Designing a minibinder against a 2-hydroxyacid dehydrogenase domain

How can a small protein grip a surface where greasy side chains, charges and backbone groups lie close together, each needing a different partner? That is the problem at this site on the NAD-binding domain-containing protein of the D-isomer specific 2-hydroxyacid dehydrogenase family from Eubacteriales. All structures and binding effects here are computed, not measured.

Target sequence: MKKFFVPDISDKRIIYAKKELENSGFVSLNSESSADFILLGVNPDKEMLNYDVPVFAGNVSKKGVFDYTKNKAFAIKNAYLTAEAAIEEAIRNSDFSLVNAPILITGYGRIAKALHRYLSAFSSNITICARNAEQRALAQQNGAKVISFENLFKCYEYSFIFNTVPHPVFTARELVRISTDAVLIDLASFPGGVDKHFAKHFNINLIEARGLPAKFSAKTAGEIVADTVIMMIKEEGL

Starting binder, 81 residues: MIYEKVYEILKKYSKKLSPEEKEEVVLAFGSRNPKERLEKFMKRVNLSDEEKDKFYDALLEVLMEMYEEVVEEKKEREEKK

Predicted structure:
């Protein structure tokens, strides 16, 4: 596979992914004619999935379509870009410094681990709220204080809160206790981790932060897409 | 009924709070922004950290109860369109 077509360049990441493929010896075409594969962005329209050649796209489930967001190396690299961008959002929307700040992270998946690593450069006062004992043990060995979700409601001391849990864990009980000066960054996919009605009533500084790598680091994110597609072509024997 | 709960909490801490401080707490619950007023009050009050934590947590429970039904009713209206 040497020739490819990019039908939609509206996503900046895909512009940079195209350039990186070209720098790696692939040839971009102006149409699907003679293309060996198609490159699409994340969440493409279903109508764009109908090609006679392999299709690489993000966050899609369809026969004959290779989802580069499901690649484990991609997921790790993208989680670090997401964490970097989340920290920028926190700094931009706060009157407090991150230095020595009391920080809460909910969840301990890829994004939360990346946040923990990066935020440790600013503060030793990091608490991880995680679902099970294994995640809490790992977070503790990585230097964090740990709590279970049963104790999440005791959350009035934090200046910065990062949620990675994709279901409501910040409800009335928690939100009534979060300081109005604190910044709550919800990184989770729909429906998110925060009850927005209570957040509004309690005057919470809530930032809903989705799609961050495309917004803040499109070149690097695009290069990661290209590198992932190249690896997937090899692994699939294409 | 909300004020009954507030007065019960104030009674538990009555020896440590002035009449003016007790009135400030009651007035905060009737204000447009009760949580912000309570936050400012808690910064000024002369209680130990342990007393502050228990006192404030009790007041926030009452505040949560005060708004819980209103917020749930608003959610139901929005879901029904």
């Amino acid at each position: 596979m040497k020739k490819f077509f990019v039908p939609d360049i509206s996503d900046k990441r895909i512009i940079y992914a195209k350039k990186e493929l070209e720098n790696s010896g692939f040839v971009s075409l102006n149409s699907e004619s003679s293309a060996d594969f198609i490159l699409l962005g994340v969440n493409p329209d279903k109508e764009m999935l109908n090609y006679d050649v392999p299709v690489f796209a993000g966050n899609v489930s369809k026969k004959g379509v290779f989802d580069y967001t499901k690649n484990k190396a991609f997921a790790i690299k993208n989680a670090y870009l997401t964490a970097e961008a989340a920290i920028e959002e926190a700094i931009r929307n706060s009157d407090f410094s991150l230095v020595n700040a009391p920080i809460l992270i909910t969840g301990y998946g890829r994004i939360a681990k990346a946040l923990h690593r990066y935020l440790s450069a600013f503060s030793s006062n990091i608490t991880i709220c995680a679902r099970n004992a294994e995640q809490r043990a790992l977070a503790q060995q990585n230097g964090a204080k740990v709590i279970s979700f049963e104790n999440l409601f005791k959350c009035y001391e934090y200046s910065f809160i990062f949620n990675t849990v994709p279901h409501p864990v910040f409800t009335a009980r928690e939100l009534v206790r979060i300081s109005t000066d604190a910044v709550l960054i919800d990184l989770a996919s729909f429906p998110g981790g925060v009850d927005k009605h209570f957040a509004k009533h309690f005057n919470i500084n809530l930032i809903e932060a989705r799609g961050l790598p495309a917004k803040f680091s499109a070149k690097t994110a695009g290069e990661i897409v290209a590198d992932t597609v190249i690896m997937m072509i090899k692994e699939e024997g294409l | 009924m909300i004020y009954e709960k507030v007065y019960e909490i104030l009674k538990k801490y009555s020896k440590k709070l002035s009449p003016e401080e007790k009135e400030e707490v009651v007035l905060a619950f009737g204000s447009r922004n009760p949580k912000e007023r309570l936050e400012k009050f808690m910064k000024r009050v002369n209680l130990s950290d342990e007393e502050k934590d228990k006192f404030y947590d009790a007041l926030l429970e009452v505040l949560m109860e005060m708004y819980e039904e209103v917020v749930e009713e608003k959610k139901e209206r929005e879901e029904k369109k």

Each round mutates the parent sequence, the best design so far. Mutated residues belong to the binder, and the partners they touch belong to the target.

Problem: What happens with isoleucine in place of Tyr67, which rests against the target's Phe202 from helix 4?

Solution: The mutant is predicted to bind more tightly and becomes the parent sequence. Ile67 touches Phe198 and His201 as well as Phe202, so a compact, branched hydrocarbon probably fits among these rings better than tyrosine does.

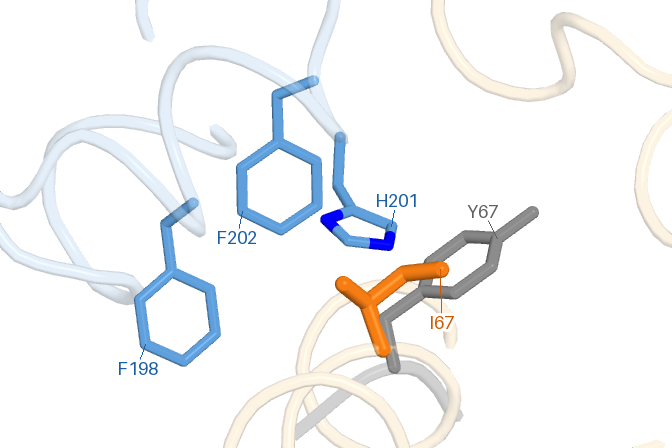
Isoleucine in place of Tyr67 beside Phe198, His201 and Phe202, with the old side chain gray, the new one orange and target residues blue. The close-ups each come from a single predicted structure, whose polar contacts are dashed; only those that persist from model to model count as bonds in the text.

Problem: How does glutamate fare in place of Asp57, which hydrogen-bonds to Tyr156 and forms a salt bridge with Arg177 from helix 4?

Solution: Predicted binding is about the same, and the parent sequence stays. Glu57 keeps both interactions, suggesting room for either length of acid.

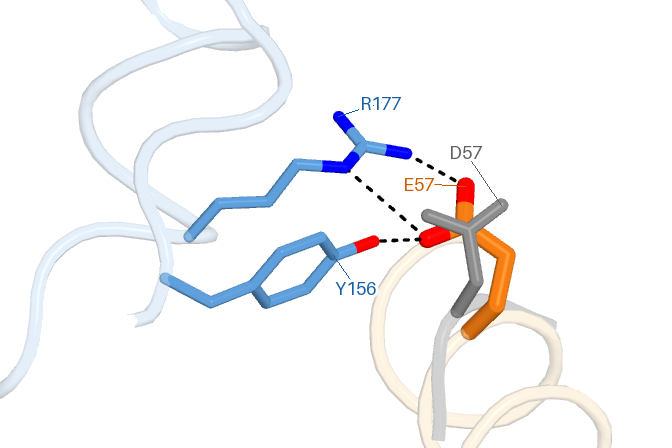
Glutamate in place of Asp57, with Tyr156 and Arg177.

Problem: Further along helix 4, Met64 lies against Ala172, Arg173 and Val176. What does leucine do in its place?

Solution: It underperforms in silico and is dropped. Leu64 no longer reaches Arg173, and the binder's Ile67 loses Phe198. Methionine's longer, flexible chain seems to follow this surface better.

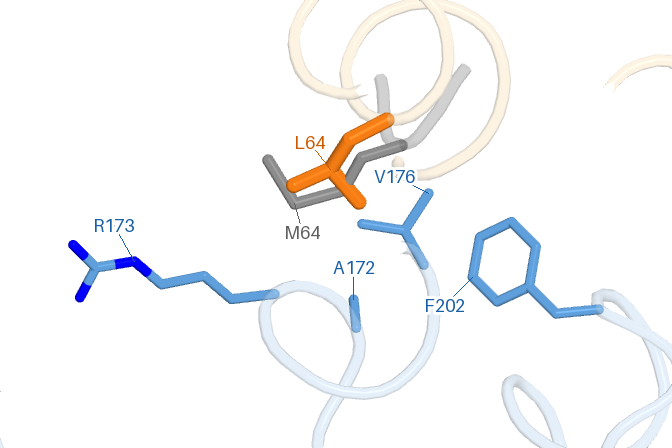
Leucine in place of Met64, with Ala172, Arg173, Val176 and Phe202.

Problem: What if leucine in place of Met64 comes with glutamate in place of Lys75, which pairs with Asp195 and leans on His197?

Solution: The pair is predicted to bind far more weakly, and no reliable bound arrangement emerges. Since leucine alone costs less, the charge reversal probably adds to the damage by setting an acid opposite Asp195.

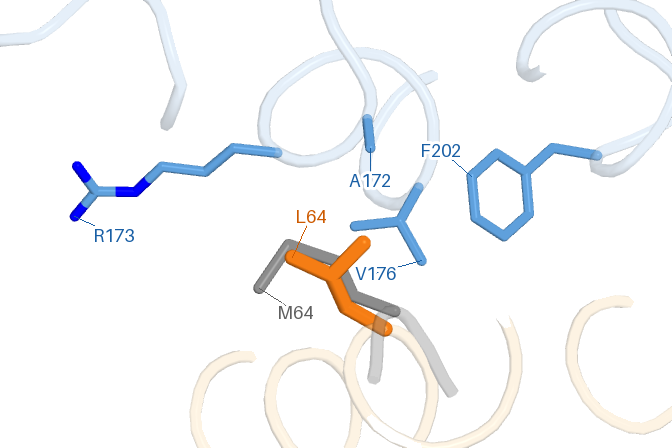
Leucine in place of Met64, with Ala172, Arg173, Val176 and Phe202.

Problem: What about glutamine in place of Glu69 and glutamate in place of Lys74, both on helix 4? Glu69 has no steady partner, while Lys74 touches His197 and sits near the similarly charged Lys200.

Solution: This design comes out far ahead in the prediction, and both mutations enter the parent sequence. Glu74 hydrogen-bonds to His201 and rests against it, the binder's Asn33 gains a hydrogen bond to Asn203, and Gln69 stays unengaged. Relief of charge repulsion is a plausible contributor, though this round cannot divide the credit.

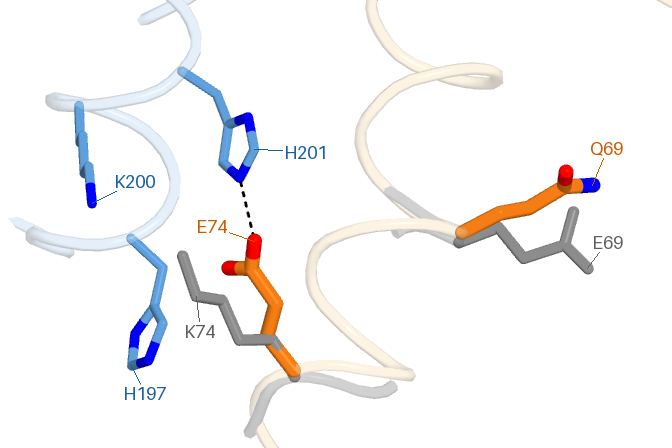
Glutamate in place of Lys74 and glutamine in place of Glu69, with His197, Lys200 and His201.

Problem: In this parent sequence, Asp57 touches and hydrogen-bonds to Tyr156 while pairing with Arg177. How does glutamate do in its place now?

Solution: The prediction is again essentially level, so Asp57 remains. The hydrogen bond and salt bridge survive, which probably matters more than the close packing lost at Tyr156.

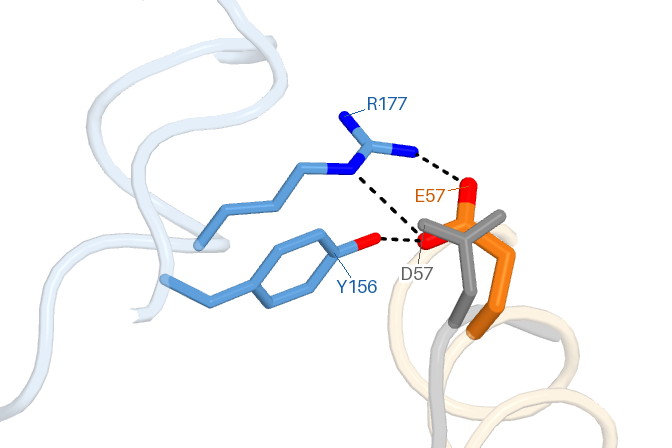
Glutamate in place of Asp57, with Tyr156 and Arg177.

Problem: What is the effect of leucine in place of Glu74, the hydrogen-bonding partner of His201?

Solution: The mutation is predicted to impair binding and is set aside. Leu74 settles against His197, and the hydrogen bonds to His201 and, from binder Asn33, to Asn203 disappear. Glutamate therefore seems to offer more than the mere absence of a positive charge.

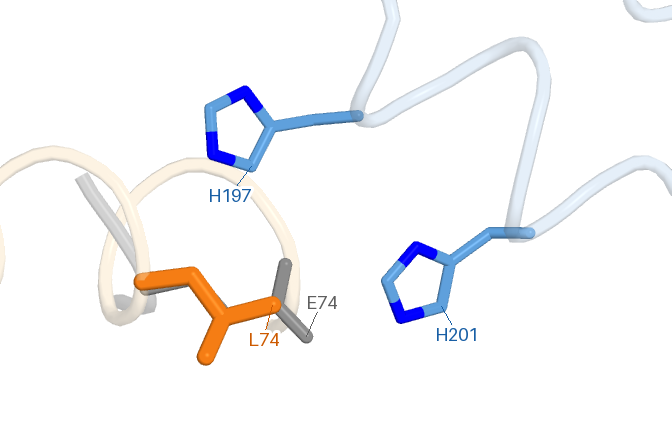
Leucine in place of Glu74, with His197 and His201.

Problem: Asn33, in a loop, hydrogen-bonds to Asn203, while Lys54 on helix 4 has no steady partner. What follows from lysine in place of Asn33 and glutamate in place of Lys54?

Solution: The pair performs about as well in silico, and neither mutation is kept. Lys33 only grazes Asn203, and Glu54 finds no lasting contact. The loop's hydrogen bond looks dispensable, unless the two effects cancel.

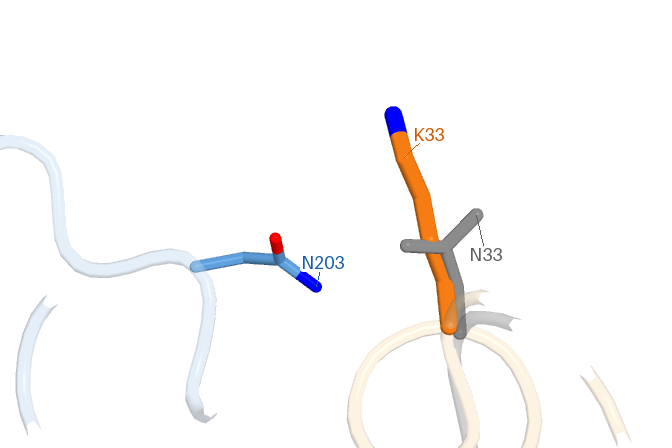
Lysine in place of Asn33, with Asn203.

Problem: Glu39 on helix 3 touches Ser179 and Thr180, hydrogen-bonding to the threonine's side chain and backbone. How does lysine fare in its place?

Solution: The mutant is a poorer predicted binder, so Glu39 stays. Lys39 hydrogen-bonds to Ser179 and pairs with Asp181 but gives up Thr180. The likely reason is that lysine cannot accept a hydrogen bond from a backbone NH as a carboxylate can.

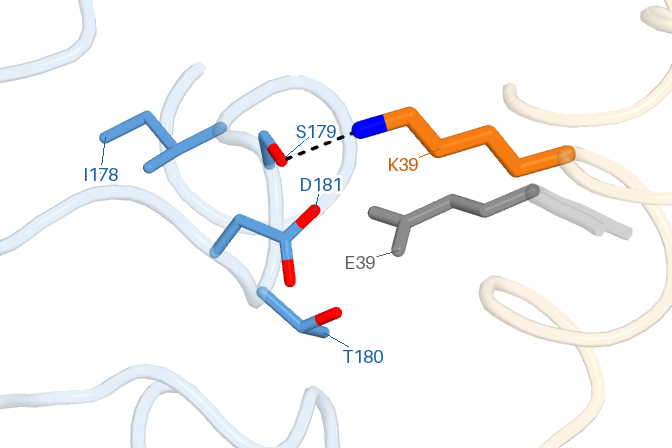
Lysine in place of Glu39, with Ile178, Ser179, Thr180 and Asp181.

Problem: What comes of aspartate in place of Asn33, the loop residue bonded to Asn203?

Solution: Predicted binding hardly moves, and the parent sequence stands. The similarly shaped Asp33 retains the hydrogen bond, consistent with a tolerant position.

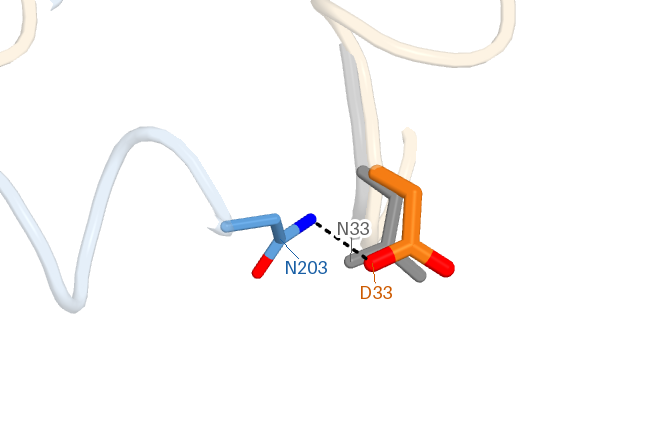
Aspartate in place of Asn33, with Asn203.

Problem: What happens with aspartate in place of Glu39, which holds Thr180, together with glutamate in place of Asp57, which engages Tyr156 and Arg177?

Solution: The combination comes out behind in the prediction and is discarded. Asp39 merely brushes Ser179 and Thr180, Glu57 keeps only Arg177, and the binder's Lys35 loses Thr180 and the Leu175 backbone. Glu57 alone is neutral, so the likelier cause is that aspartate is too short at position 39.

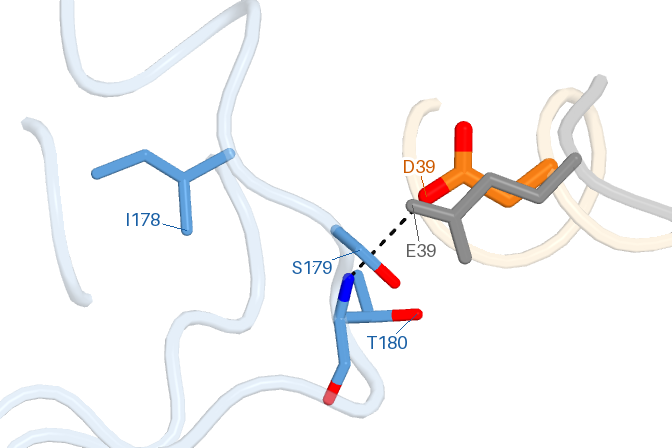
Aspartate in place of Glu39, with Ile178, Ser179 and Thr180.

Problem: How does valine do in place of Glu36, a helix 3 residue that by now only skims Asn203?

Solution: It outperforms the parent sequence in silico and is carried forward. Val36 nestles against Asn203, probably providing a snug contact without the cost of drawing an unpaired charge out of water.

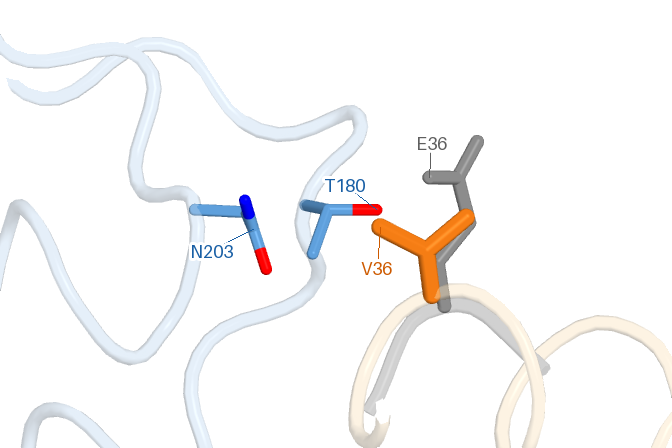
Valine in place of Glu36, with Thr180 and Asn203.

Problem: And isoleucine in place of Glu39, which is still hydrogen-bonded to Thr180?

Solution: This mutant is predicted to bind much more weakly and is dropped. Ile39 makes no steady contact, presumably because a hydrocarbon cannot satisfy the loop's polar groups.

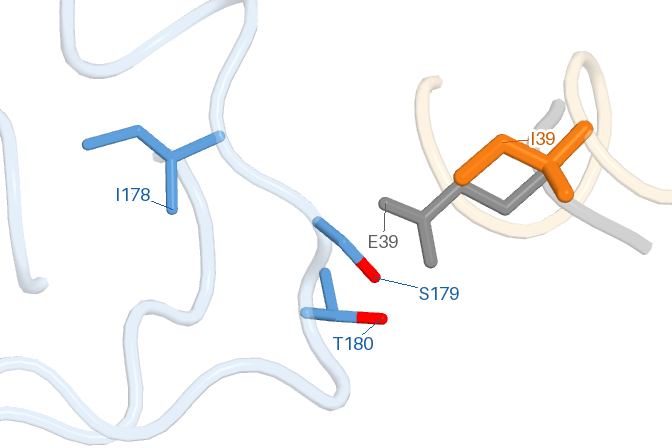
Isoleucine in place of Glu39, with Ile178, Ser179 and Thr180.

Problem: Val70 on helix 4 sits just within reach of His201. What does histidine do in its place?

Solution: It underperforms in silico, so valine stays. His70 has no stable partner, and the distant salt bridge from binder Lys43 to Asp181 is lost. The local contacts do not explain the decline.

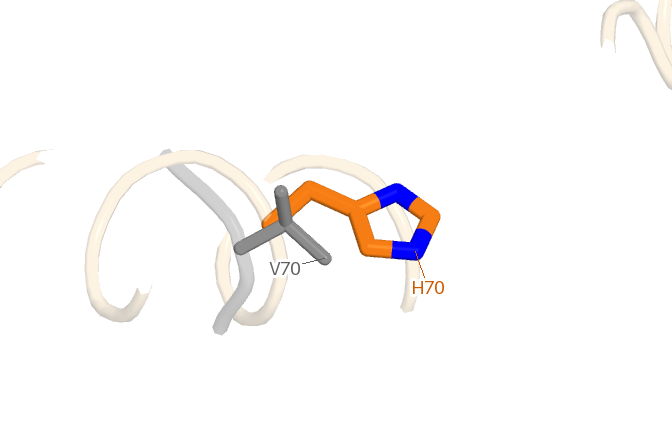
Histidine in place of Val70, with the old binder laid onto the new pose and no target residue close enough to draw.

Problem: How does histidine fare in place of Glu39, opposite Thr180?

Solution: The mutation is predicted to impair binding severely and is not kept. His39 forms no lasting contact. Although polar, its ring apparently cannot reproduce the reach and bonding geometry of glutamate.

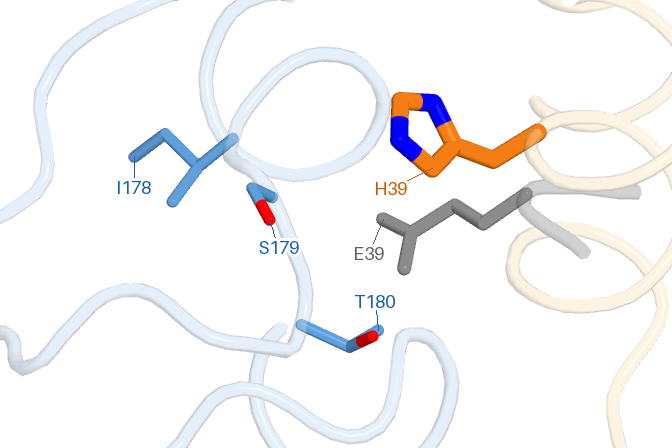
Histidine in place of Glu39, with Ile178, Ser179 and Thr180.

Problem: What happens with glutamate in place of Val70 and lysine in place of Glu74, where the valine grazes His201 and the glutamate hydrogen-bonds to it?

Solution: The design falls far behind in the prediction, leaving the parent sequence unchanged. Neither new residue holds the target, and the binder shifts: its Asp53 meets Phe153 and Arg177, while its Glu39 trades a Thr180 hydrogen bond for Ser179. Renewed repulsion from the target's Lys200 may contribute, but the two mutations cannot be separated.

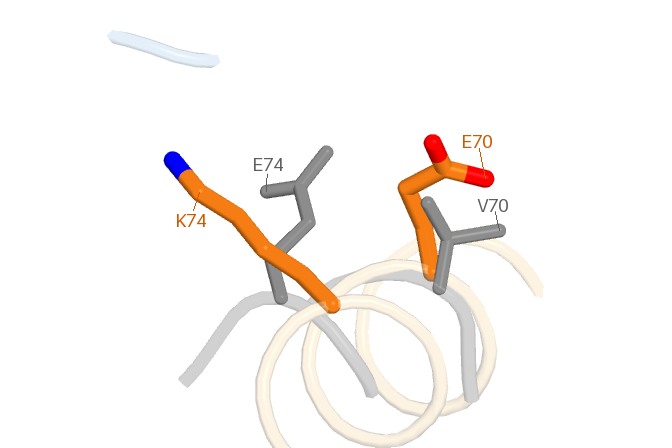
Lysine in place of Glu74 and glutamate in place of Val70, with the old binder laid onto the new pose and no target residue close enough to draw.

The best design carries Val36, Ile67, Gln69 and Glu74. It is a far better predicted binder than the starting sequence, with a confidently modelled interface.

Final binder: MIYEKVYEILKKYSKKLSPEEKEEVVLAFGSRNPKVRLEKFMKRVNLSDEEKDKFYDALLEVLMEMIEQVVEEEKEREEKK

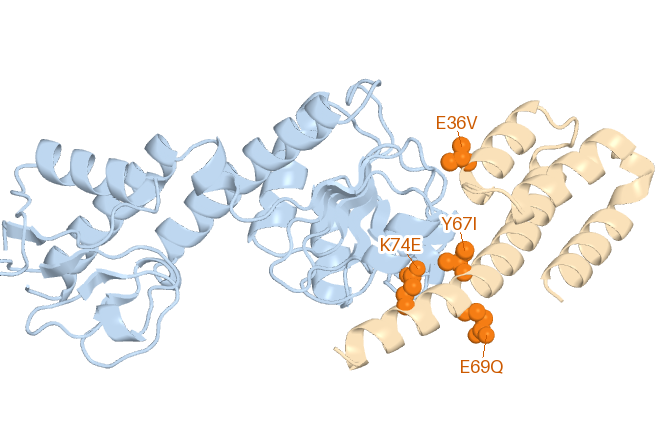
The whole final complex, with the target pale blue, the binder pale orange and the side chains that differ from the start as orange spheres.

The predictions favor a nonpolar center on helix 4. Binder Leu60, Leu63 and a long, flexible Met64 cover the target's Val176, while a branched Ile67 and neighboring Val71 meet the aromatic patch around Phe198. Around this center they favor matched polar partners: an acid of either length at 57 and Glu61 for the target's Arg177, Glu74 for His201, Lys75 for Asp195 and Glu78 for His197.

On helix 3, the favored arrangement has Lys35 bonding to the target's backbone at Leu175, Val176 and Ile178, a small nonpolar Val36 against Asn203, Lys43 paired with Asp181, and a full-length glutamate at 39 for Thr180. Binder position 33 appears forgiving. The predictions argue against lysine, aspartate, isoleucine or histidine at 39, leucine at 64 or 74, and histidine at 70. Less certainly, since these changes come in pairs, they also disfavor an acid at 70 or 75 and a positive charge at 74.